User: A methionine on a helix of this bacterial GIY-YIG domain-containing protein faces the strands of a 92-residue minibinder. What surrounds it?

Target: MKIGTYEFNRICNIEPEQNSGGLVSQYMPQSRYKNKNRLPLNRYGKGPFCKFRIPNCYPVSGVYAIVVGDKVKYIGECLNLSLRYNMGYGIISPRNCFKGGQETNCRVNNLVYEAASAGLKISLWFLQTGDYKAVESKLRATMEPEWNRI

Starting binder: MLNLTPEEYKKSTFEELKEAINEIFELADEEGANLSSLTIIDIDIDEDSGIYFIELEDGSEVRLAFSGNNITLVVFKEGDDEPFKVFYLTKQ

Predicted starting complex, target first:
Amino acid sequence: MKIGTYEFNRICNIEPEQNSGGLVSQYMPQSRYKNKNRLPLNRYGKGPFCKFRIPNCYPVSGVYAIVVGDKVKYIGECLNLSLRYNMGYGIISPRNCFKGGQETNCRVNNLVYEAASAGLKISLWFLQTGDYKAVESKLRATMEPEWNRI
Amino acid sequence: MLNLTPEEYKKSTFEELKEAINEIFELADEEGANLSSLTIIDIDIDEDSGIYFIELEDGSEVRLAFSGNNITLVVFKEGDDEPFKVFYLTKQ
């Protein structure tokens, strides 16, 4: 898939876990946080959230795109694609949801939850590059993907 | 070294879990992690994946994933969106 001037490779579909009724399972780890009376939720900590994974065979640096239907919704960069998804976006901890937690993990996870819950197809695309910060910055500036603006 | 499965989490006290996790932190410290000097203030698990979430006194979070004898340890500093450091460890 061509995104800007770059050729991205398809990695996988992003398919959040579903309950027995075939609906995206809602995940709300905020209730488990032992210090929830001491800290407020962060901007994106309200959820709801979902769980998803990608193949763990991509310990590579580059630029990724989250595509919903045929539209590029999010452009990001990583040092390790599999870890960014399987130890970040795809699983939100109780601590993540509160002040000082990783707000982008919460935000992107919730957006995936909402898209999948609406029945939309989500795919992950990747450009392996050592120049990932510059490439990501250029693509975000020129394309202004919807999920990067919120 | 204690097996930190979801079943072991359920039957263990916080102090027992802290002791086991600090042994893993000592392994990571051999590679420069500097984790065992920080107080563990909370321990949680995602029971389906077996991934541990460990909050430290400095506001950082450590995530542990287990695959056989291999441990992936990821450190998130307070307020940072990306991992600060990743350690790949092997149980002895």

Expert: That is target Met87, which forms a nonpolar patch with Leu83 and Ile91. The target's Arg32, Lys34, Lys51 and Arg95 pair with acidic binder residues, and its stretch from Gly100 to Thr104 meets a binder loop. Every structure here is computed, and every binding outcome is inferred from those models rather than measured.

User: What does the binder replacement p.Arg63Lys do in the first trial?

Expert: It is expected to enhance affinity, and this variant becomes the working design. On the third strand, arginine lies against target Met87 and hydrogen-bonds to Asn96 and the backbones of Met87 and Ile91. Lysine keeps the Met87 interactions and trades the others for a bond to target Gln102, which binder Glu61 and Asp81 now also reach. The smaller cationic group may fit better beside this target loop.

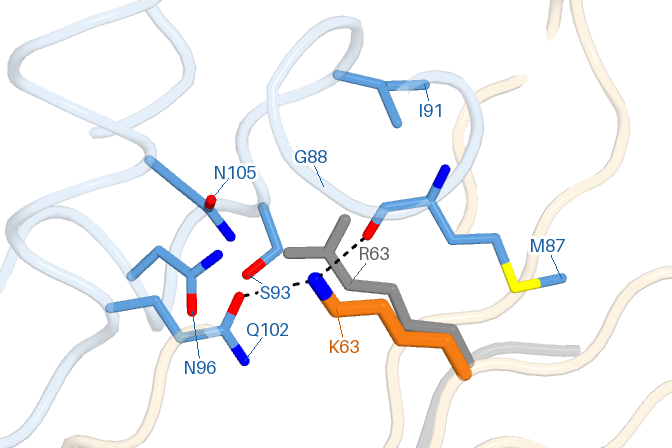
The p.Arg63Lys replacement, old side chain gray and new orange, with target residues including Met87, Ile91, Asn96 and Gln102 in blue. Only one of the repeated predictions is pictured each time, with dashes for its possible hydrogen bonds; the discussion ignores those that don't recur across predictions.

User: How does p.Tyr88Leu compare with that working design?

Expert: Predicted affinity is about the same, so tyrosine stays. Its hydrogen bond from the fifth strand to target Asn80 disappears, and leucine only grazes target Leu83. That bond seems dispensable in this setting.

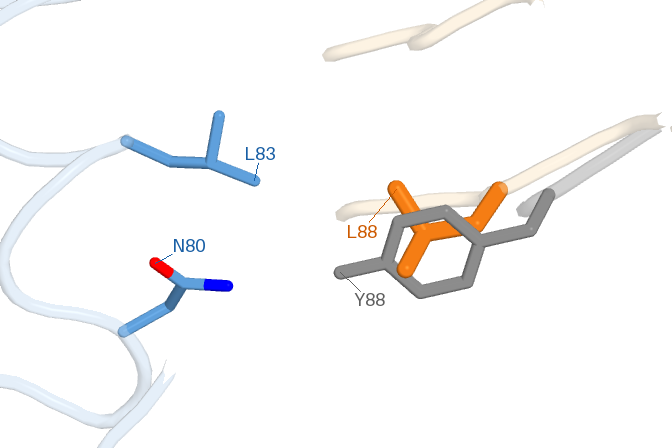
Binder p.Tyr88Leu with target Asn80 and Leu83.

User: And p.Glu55Asp?

Expert: It is predicted to be tolerated, without a gain, and is not kept. Either acid on the second strand hydrogen-bonds to target Tyr33 and forms a salt bridge with Arg95, suggesting that the carboxylate reaches its partners at either length.

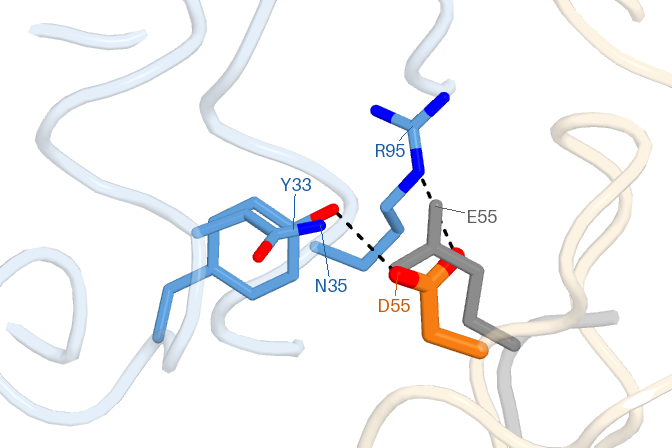
Binder p.Glu55Asp with target Tyr33, Asn35 and Arg95.

User: What happens with p.Ala65Met?

Expert: No real change in affinity is expected, and alanine remains. From the third strand it hardly reaches target Met87, whereas methionine rests against it. The extra nonpolar contact brings no evident benefit.

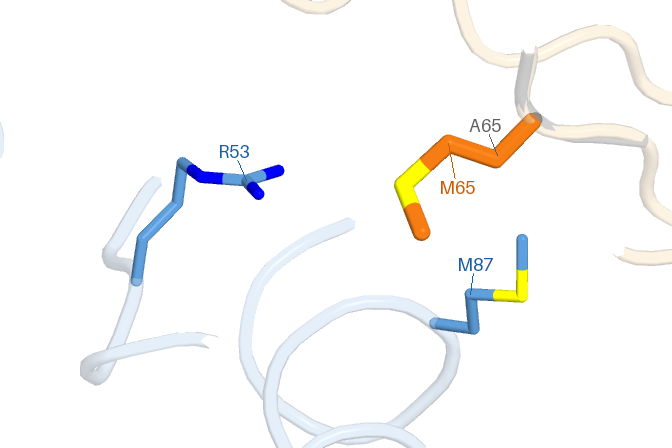
Binder p.Ala65Met with target Arg53 and Met87.

User: What about p.Phe53Trp?

Expert: This variant is predicted to bind about as tightly, leaving the working design unchanged. Phenylalanine on the second strand covers target Ile91 and Ser93. Tryptophan extends to target Pro94, but binder Asp44 loses its own contact with that proline, so the larger ring may simply redistribute the packing.

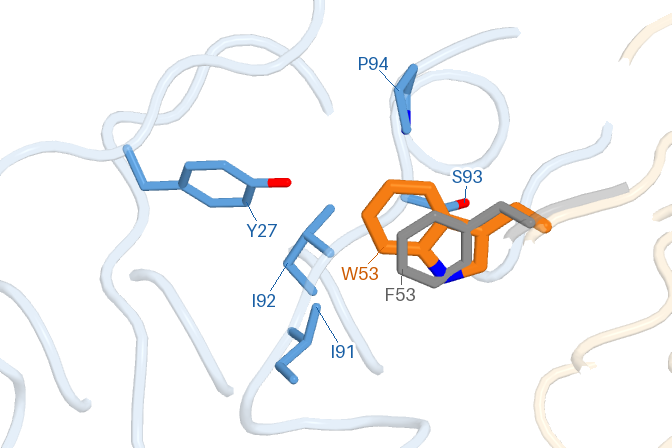
Binder p.Phe53Trp with target residues including Ile91, Ser93 and Pro94.

User: How does the p.Asp42Gln trial turn out?

Expert: The replacement is predicted to be neutral and is not carried forward. Aspartate on the first strand sits against target Lys34. Glutamine also touches target Tyr33 and hydrogen-bonds to the backbones of Arg32 and Lys34. Meanwhile, binder Ile41 loses its backbone bond to that lysine, so gains and losses may cancel.

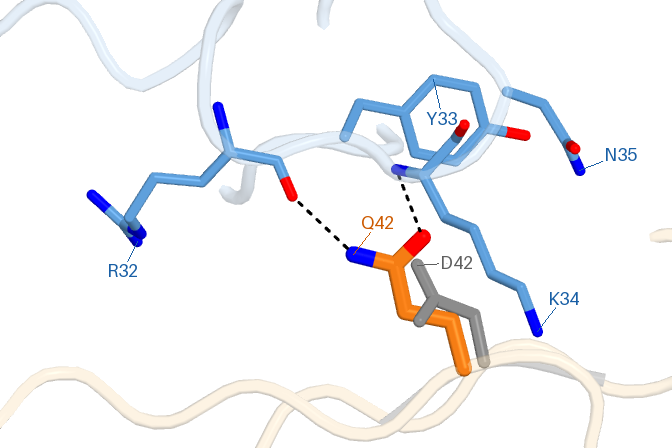
Binder p.Asp42Gln with target Arg32, Tyr33, Lys34 and Asn35.

User: What does p.Glu78Lys do?

Expert: The binder is predicted to bind more tightly, and Lys78 joins Lys63 in the working design. This loop glutamate forms a salt bridge with target Arg95 and contacts Gly100, while lysine only skims both. Elsewhere, the backbones of binder Asp80 and Asp81 gain hydrogen bonds to target Gln102 and Asn105 respectively, and binder Ile51 regains contact with target Met87, though binder Glu61 loses its bond to Gln102. Giving up the salt bridge may let the loop settle better against the target.

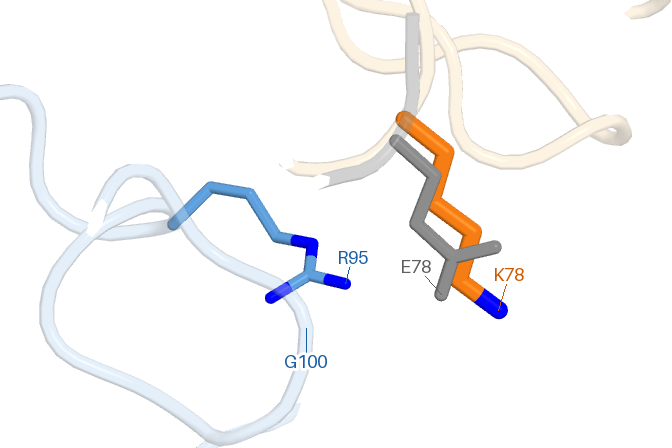
Binder p.Glu78Lys with target Arg95 and Gly100.

User: And p.Ala65Leu on that background?

Expert: Affinity is expected to hold steady, so alanine is retained. Leucine reaches target Met87 as binder Ile51 loses touch with it. As with methionine, a larger nonpolar side chain here seems to fit without helping.

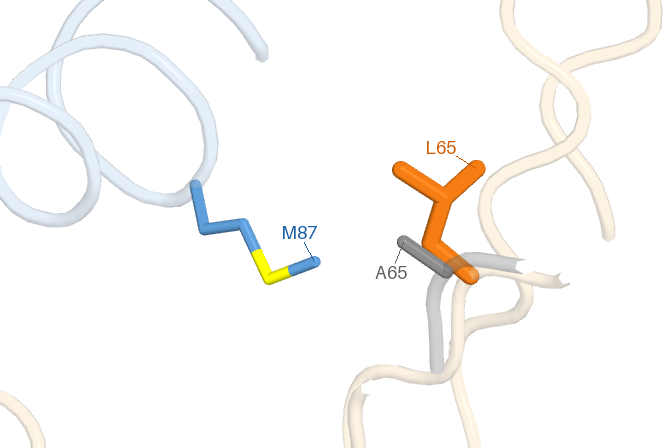
Binder p.Ala65Leu with target Met87.

User: How does p.Glu82Asp fare?

Expert: It is expected to reduce affinity and is discarded. The binder's loop glutamate leans against target Arg84, despite lying near the like charge of target Glu77. Aspartate scarcely reaches Arg84, and binder Lys63 and Asp81 lose contacts with target Gln102. Removing a methylene may leave the loop less well supported.

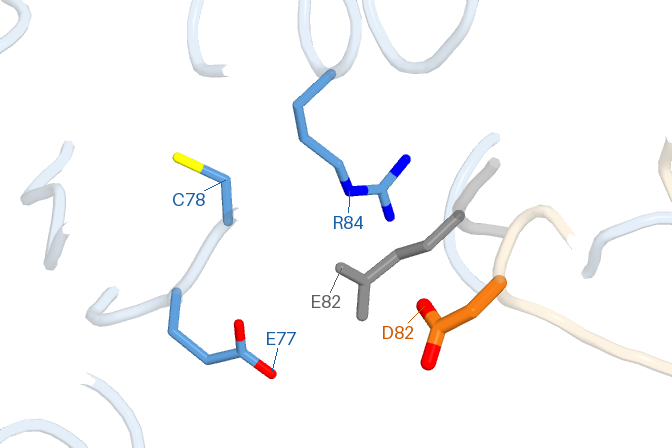
Binder p.Glu82Asp with target Glu77, Cys78 and Arg84.

User: What about p.Glu82Leu at the same position?

Expert: Leucine is predicted to be tolerated, with no advantage, so glutamate stays. The contact with target Arg84 survives without any negative charge. Taken with aspartate, this suggests that enough hydrocarbon surface to meet the arginine matters more here than charge.

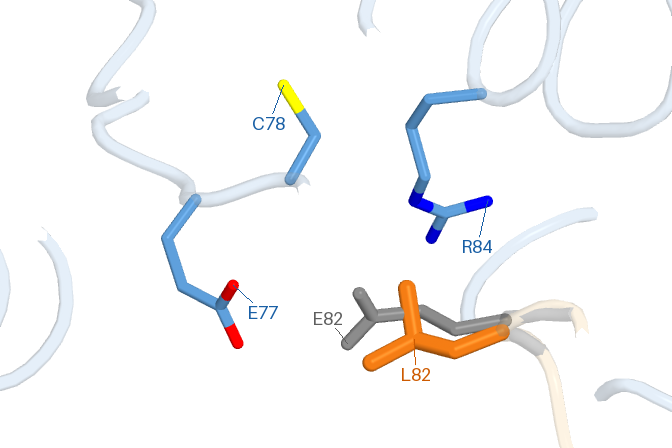
Binder p.Glu82Leu with target Glu77, Cys78 and Arg84.

User: What comes of p.Lys63Gln?

Expert: This variant is predicted to bind far more weakly, and the working design keeps lysine. Glutamine loses the hydrogen bonds to target Gln102 and the Met87 backbone, and only brushes Met87. Bonds from binder Glu61 to target Asn96 and from binder Asp81 to target Asn105 also vanish, and a new salt bridge between binder Glu82 and target Arg84 does not compensate. Arginine and lysine both reach the Met87 backbone, so a long, positively charged donor probably suits this spot.

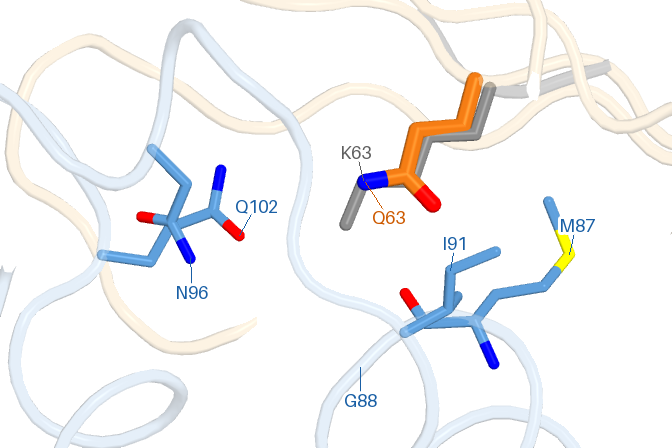
Binder p.Lys63Gln with target residues including Met87, Asn96 and Gln102.

User: And p.Thr72Ala?

Expert: The replacement is predicted to be damaging and is dropped. Threonine on the fourth strand makes only glancing contact with target Leu83 and Met87, and alanine retains just the faint touch on Met87. Binder Glu61 and Asp80 lose hydrogen bonds to target Asn96 and Gln102. The local contacts explain little, though threonine's branched side chain may help support the strand.

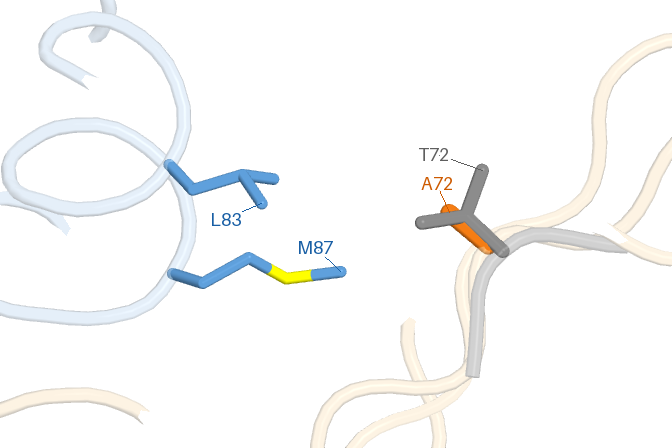
Binder p.Thr72Ala with target Leu83 and Met87.

User: What does p.Tyr88Leu do now that the binder carries Lys78?

Expert: This time weaker binding is predicted, so tyrosine remains. Here it only lightly touches target Asn80 and Leu83, and leucine makes no lasting target contact. Among the shifts elsewhere, binder Glu61 loses its bond to target Asn96. The contacts do not clearly explain the difference from the earlier trial, but tolerance in one background need not carry into another.

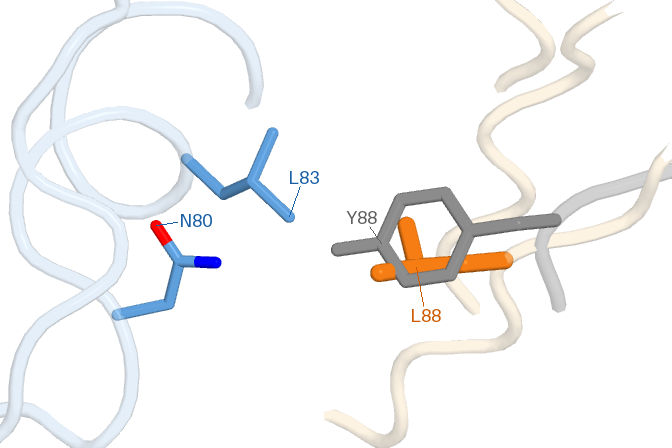
Binder p.Tyr88Leu with target Asn80 and Leu83.

User: How about p.Gly79Asn?

Expert: Asparagine is expected to reduce affinity and is not adopted. Both residues make the same backbone-to-backbone hydrogen bond with target Gly100, so that contact does not explain the result. Further away, some contacts form, while binder Glu61 and Lys63 lose bonds to target Asn96 and Gln102. Glycine may allow a loop shape that a side chain disturbs.

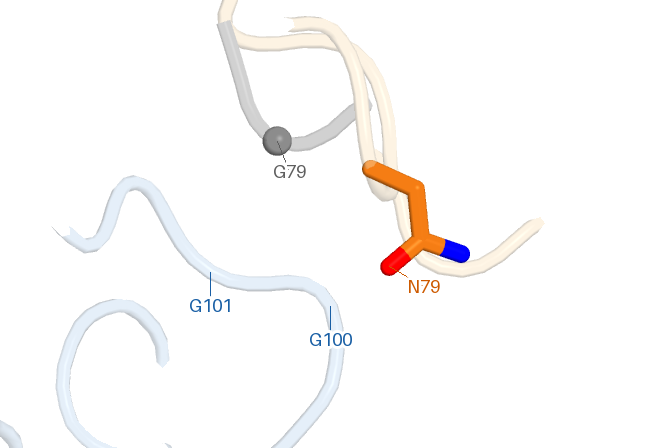
Binder p.Gly79Asn with target Gly100 and Gly101.

User: What is the effect of p.Phe53Lys?

Expert: Predicted affinity is essentially unchanged, and phenylalanine stays. Lysine keeps contact with target Ile91 and Ser93, gives up Pro94, and hydrogen-bonds to Tyr27, while approaching the positive charge of target Arg32. Its hydrocarbon stem may stand in for a ring, which would fit the similar results for all three side chains.

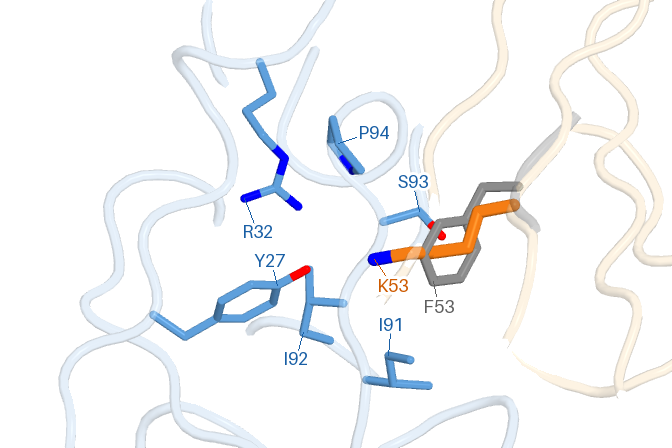
Binder p.Phe53Lys with target residues including Tyr27, Arg32, Ile91 and Ser93.

User: Which design comes out best overall?

Expert: The one carrying p.Arg63Lys and p.Glu78Lys. It is predicted to bind more tightly than the starting binder, and its interface is modelled with confidence.

Final binder: MLNLTPEEYKKSTFEELKEAINEIFELADEEGANLSSLTIIDIDIDEDSGIYFIELEDGSEVKLAFSGNNITLVVFKKGDDEPFKVFYLTKQ

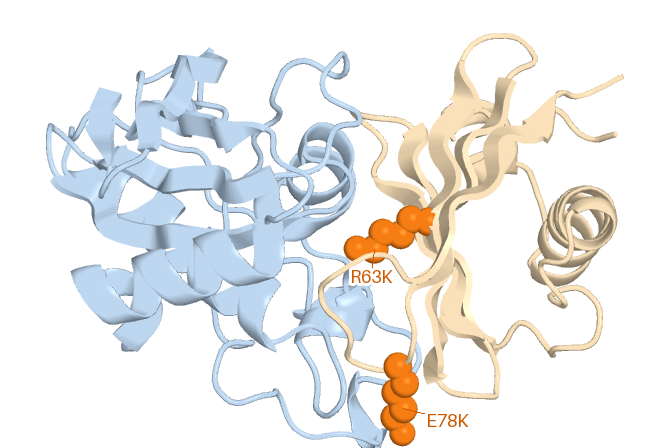
The whole final complex, target pale blue and binder pale orange, with the changed side chains Lys63 and Lys78 as orange spheres.

User: So what does this target want from a binder?

Expert: The predictions favor a sheet that covers target Leu83, Met87 and Ile91 with nonpolar side chains, here binder Ile51, Phe53, Val74, Phe76 and Val86. Within it, position 63 does best with lysine, which bridges the target's Met87 backbone and Gln102. Around it, binder Asp44, Asp46, Asp48 and Glu55 meet target Arg32, Lys51 and Arg95, although no trial removes those charges.

They also favor a binder loop that hydrogen-bonds along target Gly100 to Asn105 through Gly79, Asp80 and Asp81. That loop does better with lysine than glutamate at 78, and with glutamate or leucine at 82 against target Arg84.

In the binder, the models argue most strongly against glutamine at 63, and also against alanine for Thr72, asparagine at 79, aspartate at 82 and, alongside Lys78, leucine for Tyr88. Extra bulk at 53 or 65 and extra hydrogen bonds at 42 bring no predicted gain.